Interviewer: The target is the flagellar secretion chaperone FliS, from Pseudomonadota.

Its sequence is: MALKGINAYKKGNLKQDVASADPHKITLMLMQGALDRMAYGKGCIERRDFEGKSDHLSRVSAILMNLRDTLDLDIGSEVSQNLFNLYDYMIQRVTDANIQNDLNIMDEVINLLLPIKTAWASIPEDAKQQAYEAQRQKRTAVV

The starting minibinder is: QKEIIKKVIKELKESPEEFLEEARKFYDEQLKRRKIFAFRVLTDDDDDDDDDIEELEEFIEEEEQ

The two are predicted to dock like this:
């Protein structure tokens, strides 16, 4: 089987996708990656592959910590603080699911993260360009 | 939890600019590190990561041109 050849090809595509991604796309890829690994982890539990499950859920935790740490609480709104707390809660529940092998806890996390990813994915392109252009103008207009 | 997430989703749809600006600010400050993190966490293969990282850094530099 040429499994390593297929993995090298997928890794090459991921490198290019990551290298070219803007901030919105990186966040979207991370959200989707976490959801994918939750699904893989559920499959691992079902077939009693507990080592594979632990690997997937550890990566979910790392992704959720990164998403949480992207939020700027010094300037952020109450809603940014609420999202930060939701990521914290999801991290705790992923740990609980990992310890207990509990598919219901994994479903709880999926049901929290999926709507957030869907909303993030739905942000229109012109809103992205307006936000990025306004940020650039603030830097050049400081004086 | 369900009430909080509904409020967050509503705000993301109605006023995304603060979240986009936060993501851009973090991206600018952490440009290469966040991309390297994303690659490491999204790949299934941990073997030969140093060579993969060097190639990724080359791709990042090409995109900055």
């Amino acid at each position: 089987m040429a499994l390593k050849g297929i993995n090298a090809y997928k890794k090459g595509n991921l490198k290019q996708d990551v290298a070219s991604a803007d901030p919105h796309k990186i966040t979207l890829m991370l959200m989707q990656g976490a959801l994918d690994r939750m699904a893989y982890g559920k499959g691992c539990i079902e077939r009693r592959d507990f080592e594979g499950k632990s690997d997937h859920l550890s990566r979910v935790s790392a992704i959720l910590m990164n998403l949480r740490d992207t939020l700027d609480l010094d300037i952020g709104s109450e809603v940014s603080q609420n999202l930060f707390n939701l990521y914290d809660y999801m991290i705790q529940r992923v740990t609980d699911a990992n310890i207990q092998n509990d598919l219901n806890i994994m479903d709880e996390v999926i049901n929290l993260l999926l709507p957030i990813k869907t909303a993030w994915a739905s942000i229109p392109e012109d809103a992205k360009q307006q936000a990025y252009e306004a940020q650039r103008q603030k830097r050049t207009a400081v004086v | 939890q369900k009430e909080i997430i509904k409020k967050v989703i509503k705000e993301l749809k109605e006023s995304p600019e603060e979240f986009l600006e936060e993501a851009r600010k973090f991206y600018d400050e952490q440009l290469k590190r966040r991309k390297i993190f994303a690659f490491r966490v999204l790949t299934d293969d941990d073997d030969d990561d140093d060579d993969d990282i060097e190639e990724l850094e080359e791709f990042i530099e090409e995109e900055e041109q």

Designer: All structures and outcomes here are model predictions, untested by experiment.

Interviewer: What happens with Glu55 to Asp and Leu56 to Phe, in the binder's fourth helix?

Designer: Predicted affinity decreases, so the start remains the running best. Glu55 forms a salt bridge with target Lys15, and Leu56 rests against target Lys15 and Ala19. The candidate has no reliable placement, so poor accommodation of the larger ring is only a guess.

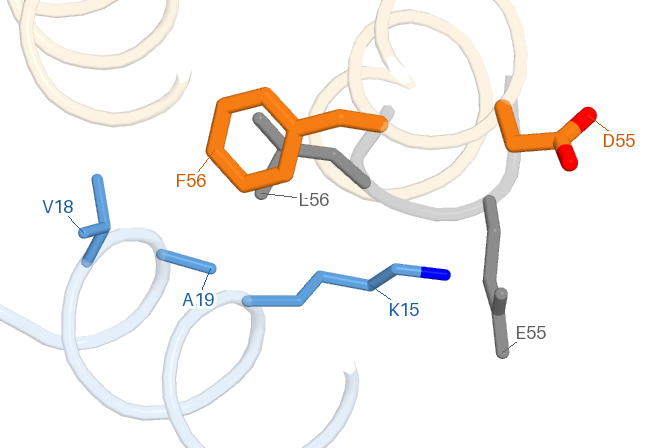
Leu56 to Phe and Glu55 to Asp, with old side chains gray, new ones orange, and target Lys15, Val18 and Ala19 blue. Dashes in these pictures mark polar contacts in a single prediction; the text follows the consensus of the predictions, so the two can differ.

Interviewer: And Leu12 to Tyr, Arg34 to Asn, Phe39 to Asp and Leu56 to Val?

Designer: This candidate comes out far behind in the prediction, and its position is uncertain. Originally, Leu12 meets target Ala119 and Trp120, Arg34 hydrogen-bonds to target Thr27, Asn66 and Thr70, and Phe39 lies against target Lys11, Leu14 and Lys15. Aspartate probably cannot replace that ring's nonpolar surface, though any of the substitutions could contribute.

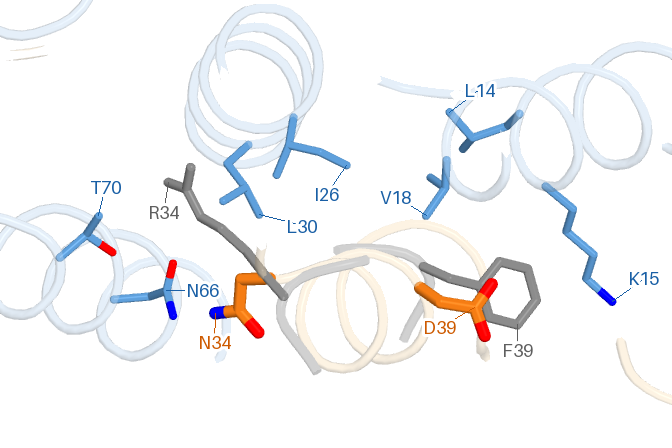
Arg34 to Asn and Phe39 to Asp, with target Leu14, Lys15, Ile26 and Asn66.

Interviewer: What about Arg34 to Lys and Lys35 to Tyr in the third helix, with Asp47 to Asn in the following loop?

Designer: They are expected to reduce affinity. Lysine may not reproduce arginine's spread of hydrogen bonds, and tyrosine may fit poorly where Lys35 bonds to the backbone of target Ala19. No dependable structure emerges to check either idea.

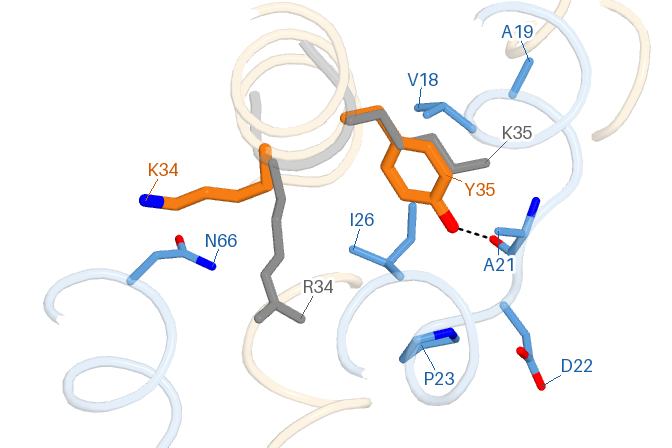
Lys35 to Tyr and Arg34 to Lys, with target Val18, Ala19, Ile26 and Asn66.

Interviewer: How do Glu21 to Ile in the second helix and Thr43 to Ser after the third fare?

Designer: Predicted affinity increases, making this the running best. The substituted positions explain little: Ile21 only grazes target Gln135 and Lys138, as glutamate does, and Ser43 keeps the backbone hydrogen bonds to target Arg37 and Arg59. Binder Lys35 and Ala38 gain contacts with target Ile26 and Leu30, respectively, so the third helix may sit better.

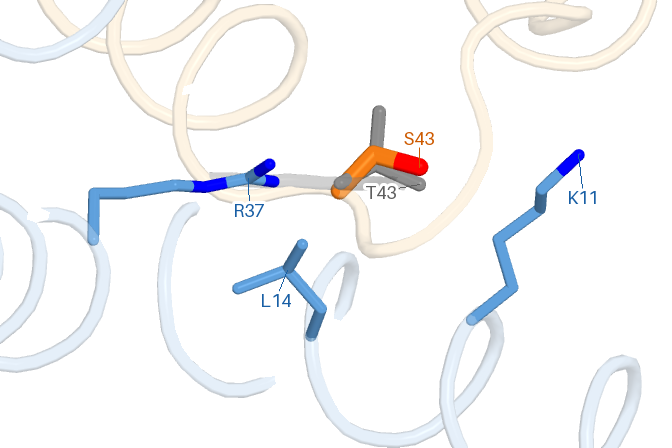
Thr43 to Ser, with target Lys11, Leu14 and Arg37.

Interviewer: What about Arg24 to Leu, Phe37 to Gln, Asp44 to Tyr and Glu55 to Asp?

Designer: The candidate is less likely to bind, by the model. Phe37, in the third helix, covers target Leu30, Ala62, Ile63 and Asn66, whereas glutamine only brushes Asn66. Uncovering that largely hydrophobic patch plausibly outweighs Tyr44's new packing against target Lys10 and Tyr40. Leu24 remains marginal, and Asp55 keeps the salt bridge to target Lys15.

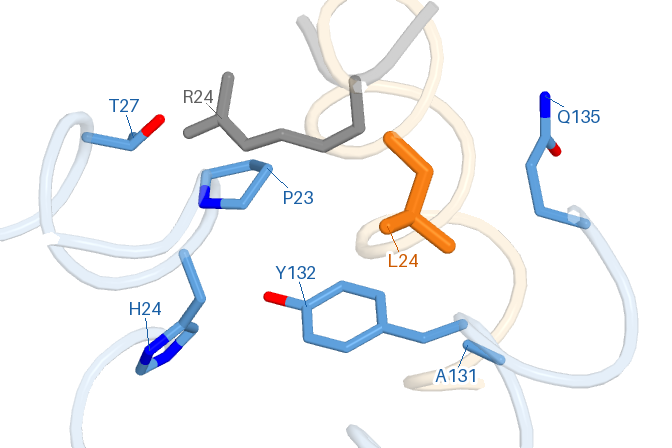
Arg24 to Leu, with target Pro23, Tyr132 and Gln135.

Interviewer: And Ile21 to Asp with Leu56 to Gly?

Designer: Predicted affinity falls sharply, and the model cannot place the binder reliably. Glycine removes the side chain that meets target Lys15 and Ala19, and tends to destabilize helices. That seems a likelier cause than changing the peripheral Ile21, but the effects are not separated.

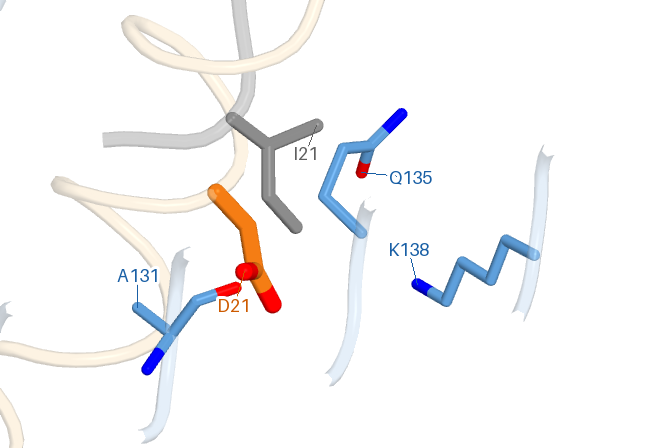
Ile21 to Asp, with target Ala131, Gln135 and Lys138.

Interviewer: What comes of Glu22 to Gln in the second helix and Ile60 to Phe in the fourth?

Designer: The pair comes out behind in the prediction. Gln22 removes a negative charge near target Asp72 and hydrogen-bonds to target Ser80, which looks helpful. However, Phe60 largely loses isoleucine's contact with target Ala19, and binder Asp52 loses its salt bridge to target Lys11. The ring may unsettle the fourth helix.

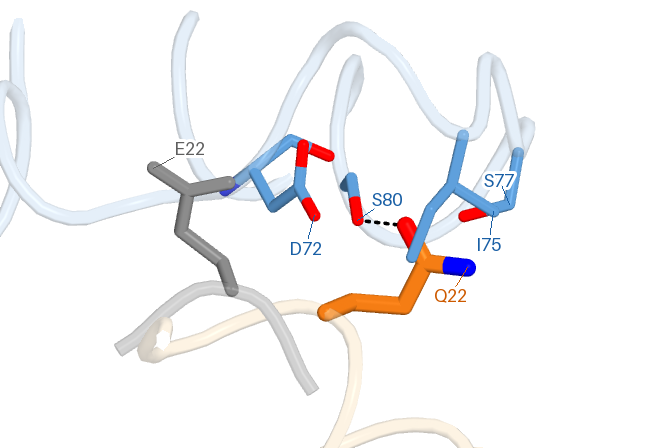
Glu22 to Gln, with the old binder overlaid on the new pose, beside target Asp72, Ile75 and Ser80.

Interviewer: How about Phe39 to Met, Val41 to Leu and Leu56 to Tyr?

Designer: They are expected to reduce affinity greatly. In the running best, Val41 fits against target Arg59 and Ile63, while Phe39 and Leu56 both meet target Lys15. Shape may matter here as well as hydrophobicity, although the new arrangement is too uncertain to show what goes amiss.

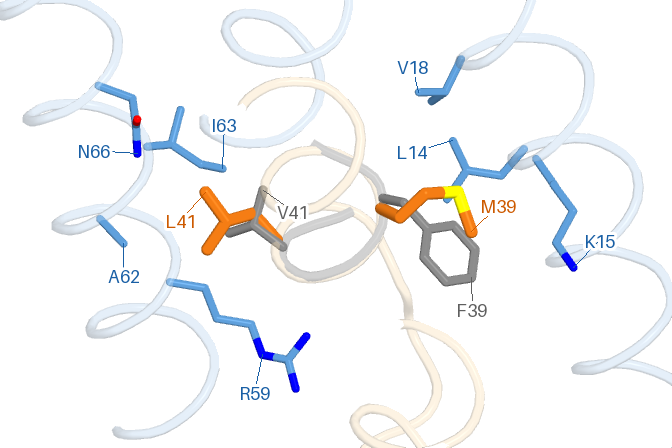
Val41 to Leu and Phe39 to Met, with target Leu14, Lys15, Arg59 and Ile63.

Interviewer: And Glu22 to Met, Phe37 to Trp and Asp48 to Trp?

Designer: Predicted affinity is essentially unchanged, so none is kept. Trp37 covers the same patch as phenylalanine, suggesting that either aromatic ring suits it. Met22 gains a backbone hydrogen bond with target Asp72, while Trp48 gives up a salt bridge to target Lys11. These changes may offset each other.

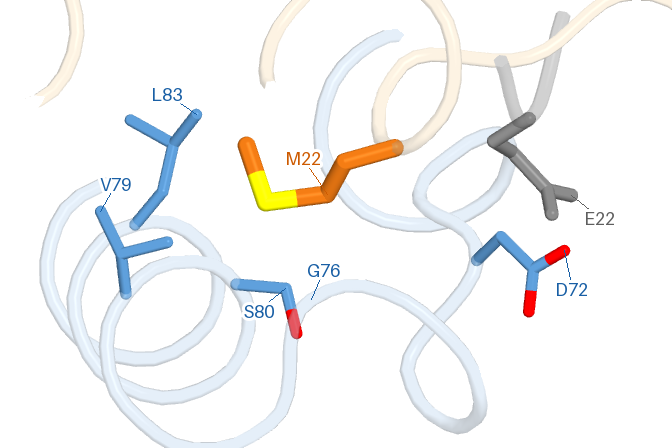
Glu22 to Met, with the old binder overlaid on the new pose, beside target Asp72, Val79 and Ser80.

Interviewer: What about Glu17 to Lys, Ala23 to Thr and Arg24 to Gln, in and just after the second helix?

Designer: Together they are expected to enhance affinity, and all carry forward. Each position goes from a glancing contact to a closer one. Lys17 lies against target Ala127 and Gln130. Thr23 meets target Val79 and Ser80 and bonds backbone to backbone with target Asp72. Gln24 reaches target Trp120, its backbone bonding to target Gln135. The benefit probably reflects this fuller engagement.

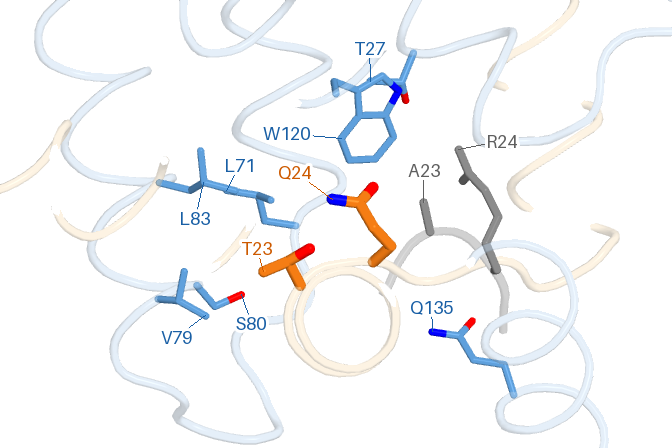
Arg24 to Gln and Ala23 to Thr, with the old binder overlaid on the new pose, beside target Val79, Ser80, Trp120 and Gln135.

Interviewer: How does Ile5 to Leu in the first helix fare alongside the loop substitutions Phe26 to Thr and Asp48 to Val?

Designer: This candidate comes out ahead in the prediction and becomes the running best. Leu5 retains target Leu86, Leu112 and Ile116 and adds Pro115, perhaps fitting that hydrophobic surface better. Thr26 trades the ring's contacts for target Arg139, while neighbouring binder Lys25 engages target Asp69, Thr70 and Leu71. Val48 loses the salt bridge to target Lys11, which thus appears dispensable. No single substitution can take the credit.

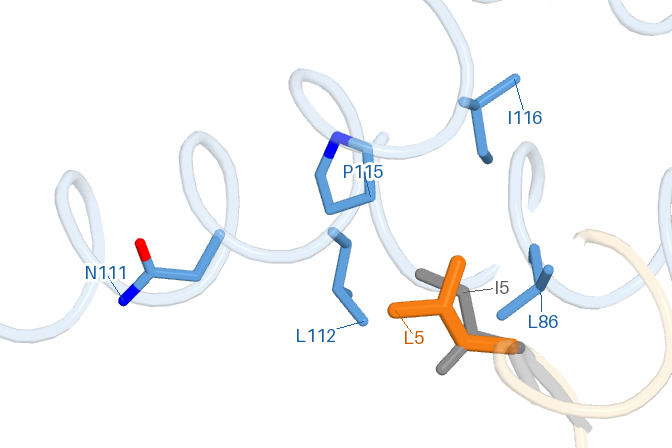
Ile5 to Leu, with target Leu86, Leu112, Pro115 and Ile116.

Interviewer: And Lys6 to Glu, Glu11 to Met and Tyr27 to Glu?

Designer: The prediction is about level, and the running best stands. In the first helix, position 6 has no consistent partner, and position 11 touches target Val79 either way. Loop position 27 stays against target Pro23. These sites seem tolerant of quite different chemistry.

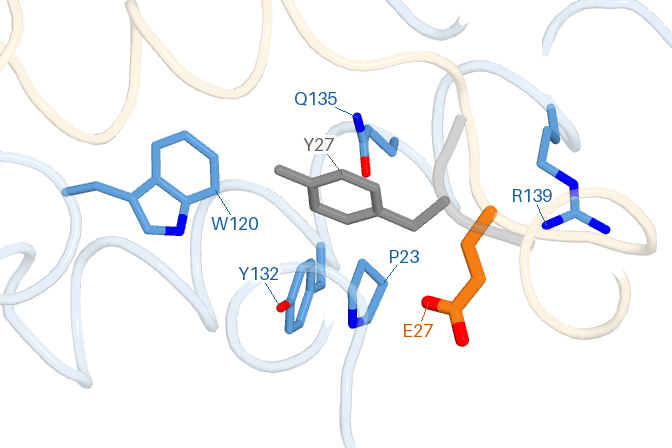
Tyr27 to Glu, with target Pro23, Tyr132 and Gln135.

Interviewer: What happens with Ile9 to Val, Asp46 to Glu and Asp52 to Pro?

Designer: Binding becomes less likely, by the model. The smaller Val9 keeps target Pro115 but loses Ile116. Pro52 removes salt bridges to target Lys11 and Lys15 and may distort the fourth helix. Either loss could matter, whereas loop position 46 has little contact to lose.

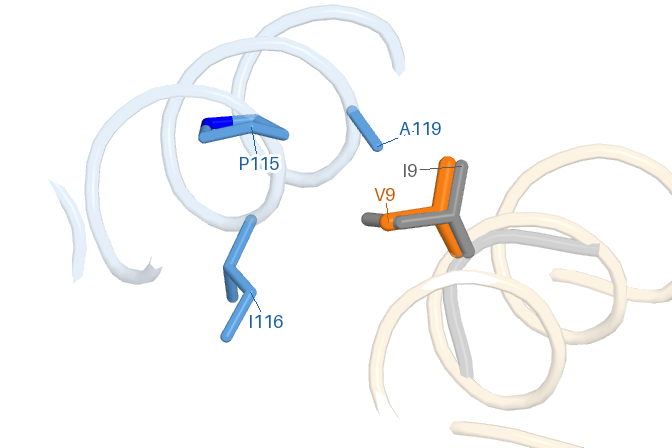
Ile9 to Val, with target Pro115, Ile116 and Ala119.

Interviewer: How about Glu3 to Thr and Arg34 to Gln?

Designer: Expected affinity holds steady, and neither is adopted. Position 3 makes no lasting contact. Gln34 keeps target Ile26 and the hydrogen bond to Asn66, exchanging target Thr27 and Thr70 for Leu30. A positive charge therefore seems unnecessary here.

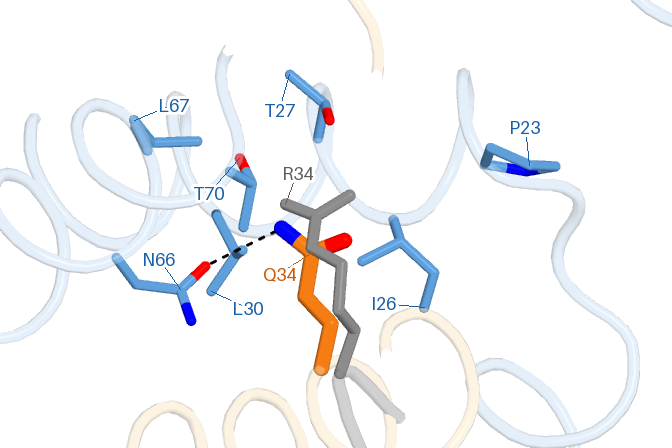
Arg34 to Gln, with target Ile26, Thr27, Leu30 and Asn66.

Interviewer: And Ile4 to Val with Leu5 to Val, in the first helix?

Designer: The model finds no clear difference, so the running best stays. Val4 still meets target Asn82 and Leu86. Val5 loses target Pro115 but holds Leu86, Leu112 and Ile116, which cautions against crediting the earlier gain to the Pro115 contact alone.

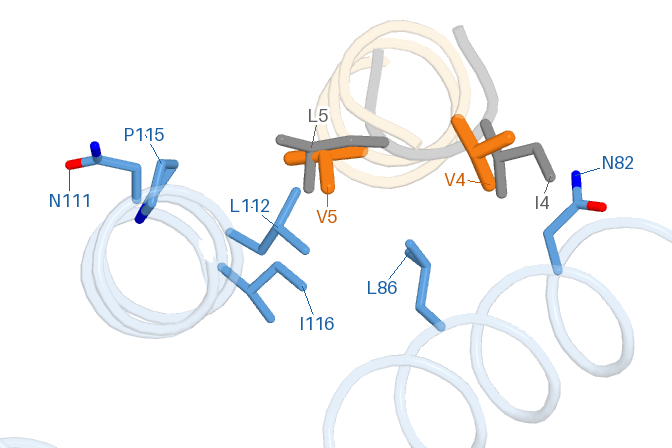
Leu5 to Val and Ile4 to Val, with target Asn82, Leu86, Leu112 and Pro115.

Interviewer: What about Ile4 to Pro, Tyr27 to Glu, Arg34 to Gln and Phe59 to Leu?

Designer: Predicted affinity increases, and all are kept. Pro4 retains target Asn82 and Leu86, near the helix's start, where proline is more easily tolerated. In the fourth helix, Leu59 keeps target Lys15 and exchanges Gln16 for Ala19, while binder Leu56 gains target Val18. Glu27 leaves target Pro23, and Gln34 again bonds to target Asn66. Both of those substitutions appear in level candidates, hinting at Pro4, Leu59 or the combination as the cause.

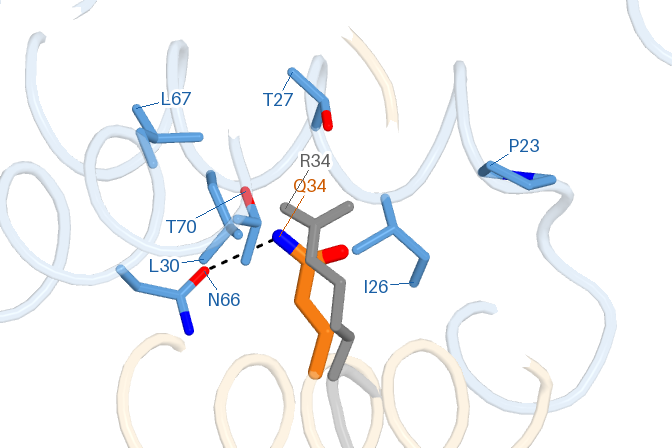
Arg34 to Gln, with target Ile26, Leu30, Asn66 and Thr70.

Interviewer: And Pro4 to Met, Val8 to Ala and Asp45 to Asn?

Designer: These come out behind in the prediction. Met4 adds target Asn85, but Ala8 gives up valine's close fit against target Asn82, Leu83 and Leu86, probably leaving a gap under the first helix. In the loop, Asn45 removes a like charge near target Asp55 but also loses the salt bridge to target Arg59.

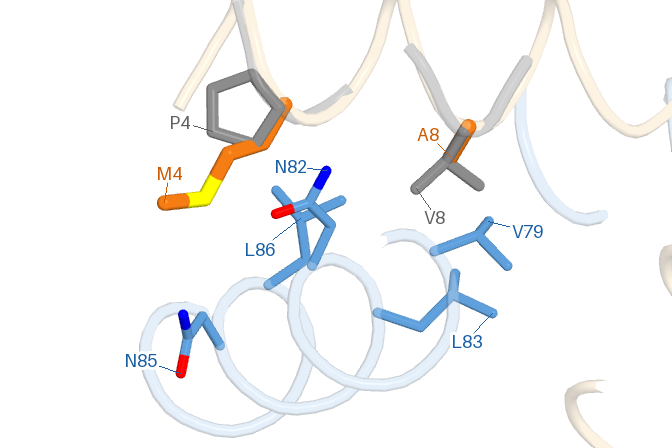
Pro4 to Met and Val8 to Ala, with target Asn82, Leu83, Asn85 and Leu86.

Interviewer: Which design is best overall?

Designer: The candidate that introduces Pro4, Glu27, Gln34 and Leu59, while inheriting Leu5, Lys17, Ile21, Thr23, Gln24, Thr26, Ser43 and Val48. It comes out far ahead of the start in the prediction, with a confidently modelled interface.

Its sequence is: QKEPLKKVIKELKESPKEFLIETQKTEDEQLKRQKIFAFRVLSDDDDVDDDDIEELEELIEEEEQ

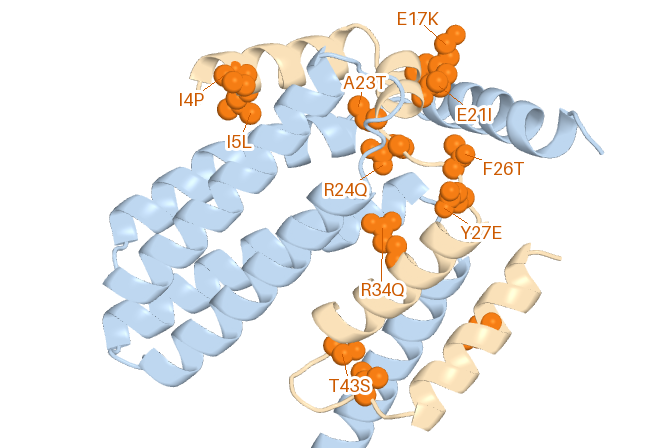
The whole final complex, with the target pale blue, the binder pale orange and side chains that differ from the start as orange spheres.

Interviewer: What does this target want from a binder?

Designer: Since substitutions come in groups, individual preferences are inferences. The predictions favor aliphatic side chains at binder positions 5, 8 and 9, against target Leu83, Leu86, Leu112 and Ile116, and hydrophobic Leu12, Phe19 and Leu20 around target Trp120. Nearby, they favor polar Lys17, Thr23 and Gln24 as a set.

In the third helix, they favor glutamine or arginine at 34 to bond with target Asn66, lysine at 35 to reach the target backbone, an aromatic ring at 37 over target Leu30 and Ile63, and retention of Phe39 and Val41. In the fourth, they favor acids at 52 and 55 facing target Lys11 and Lys15, with Leu56, Leu59 and Ile60 around target Ala19.

They disfavor shrinking binder positions 8 and 9, a small polar replacement for the ring at 37, and proline at 52. Every candidate replacing Leu56, whether with something larger or smaller, falls behind and loses its reliable placement, so the predictions favor leaving that leucine alone.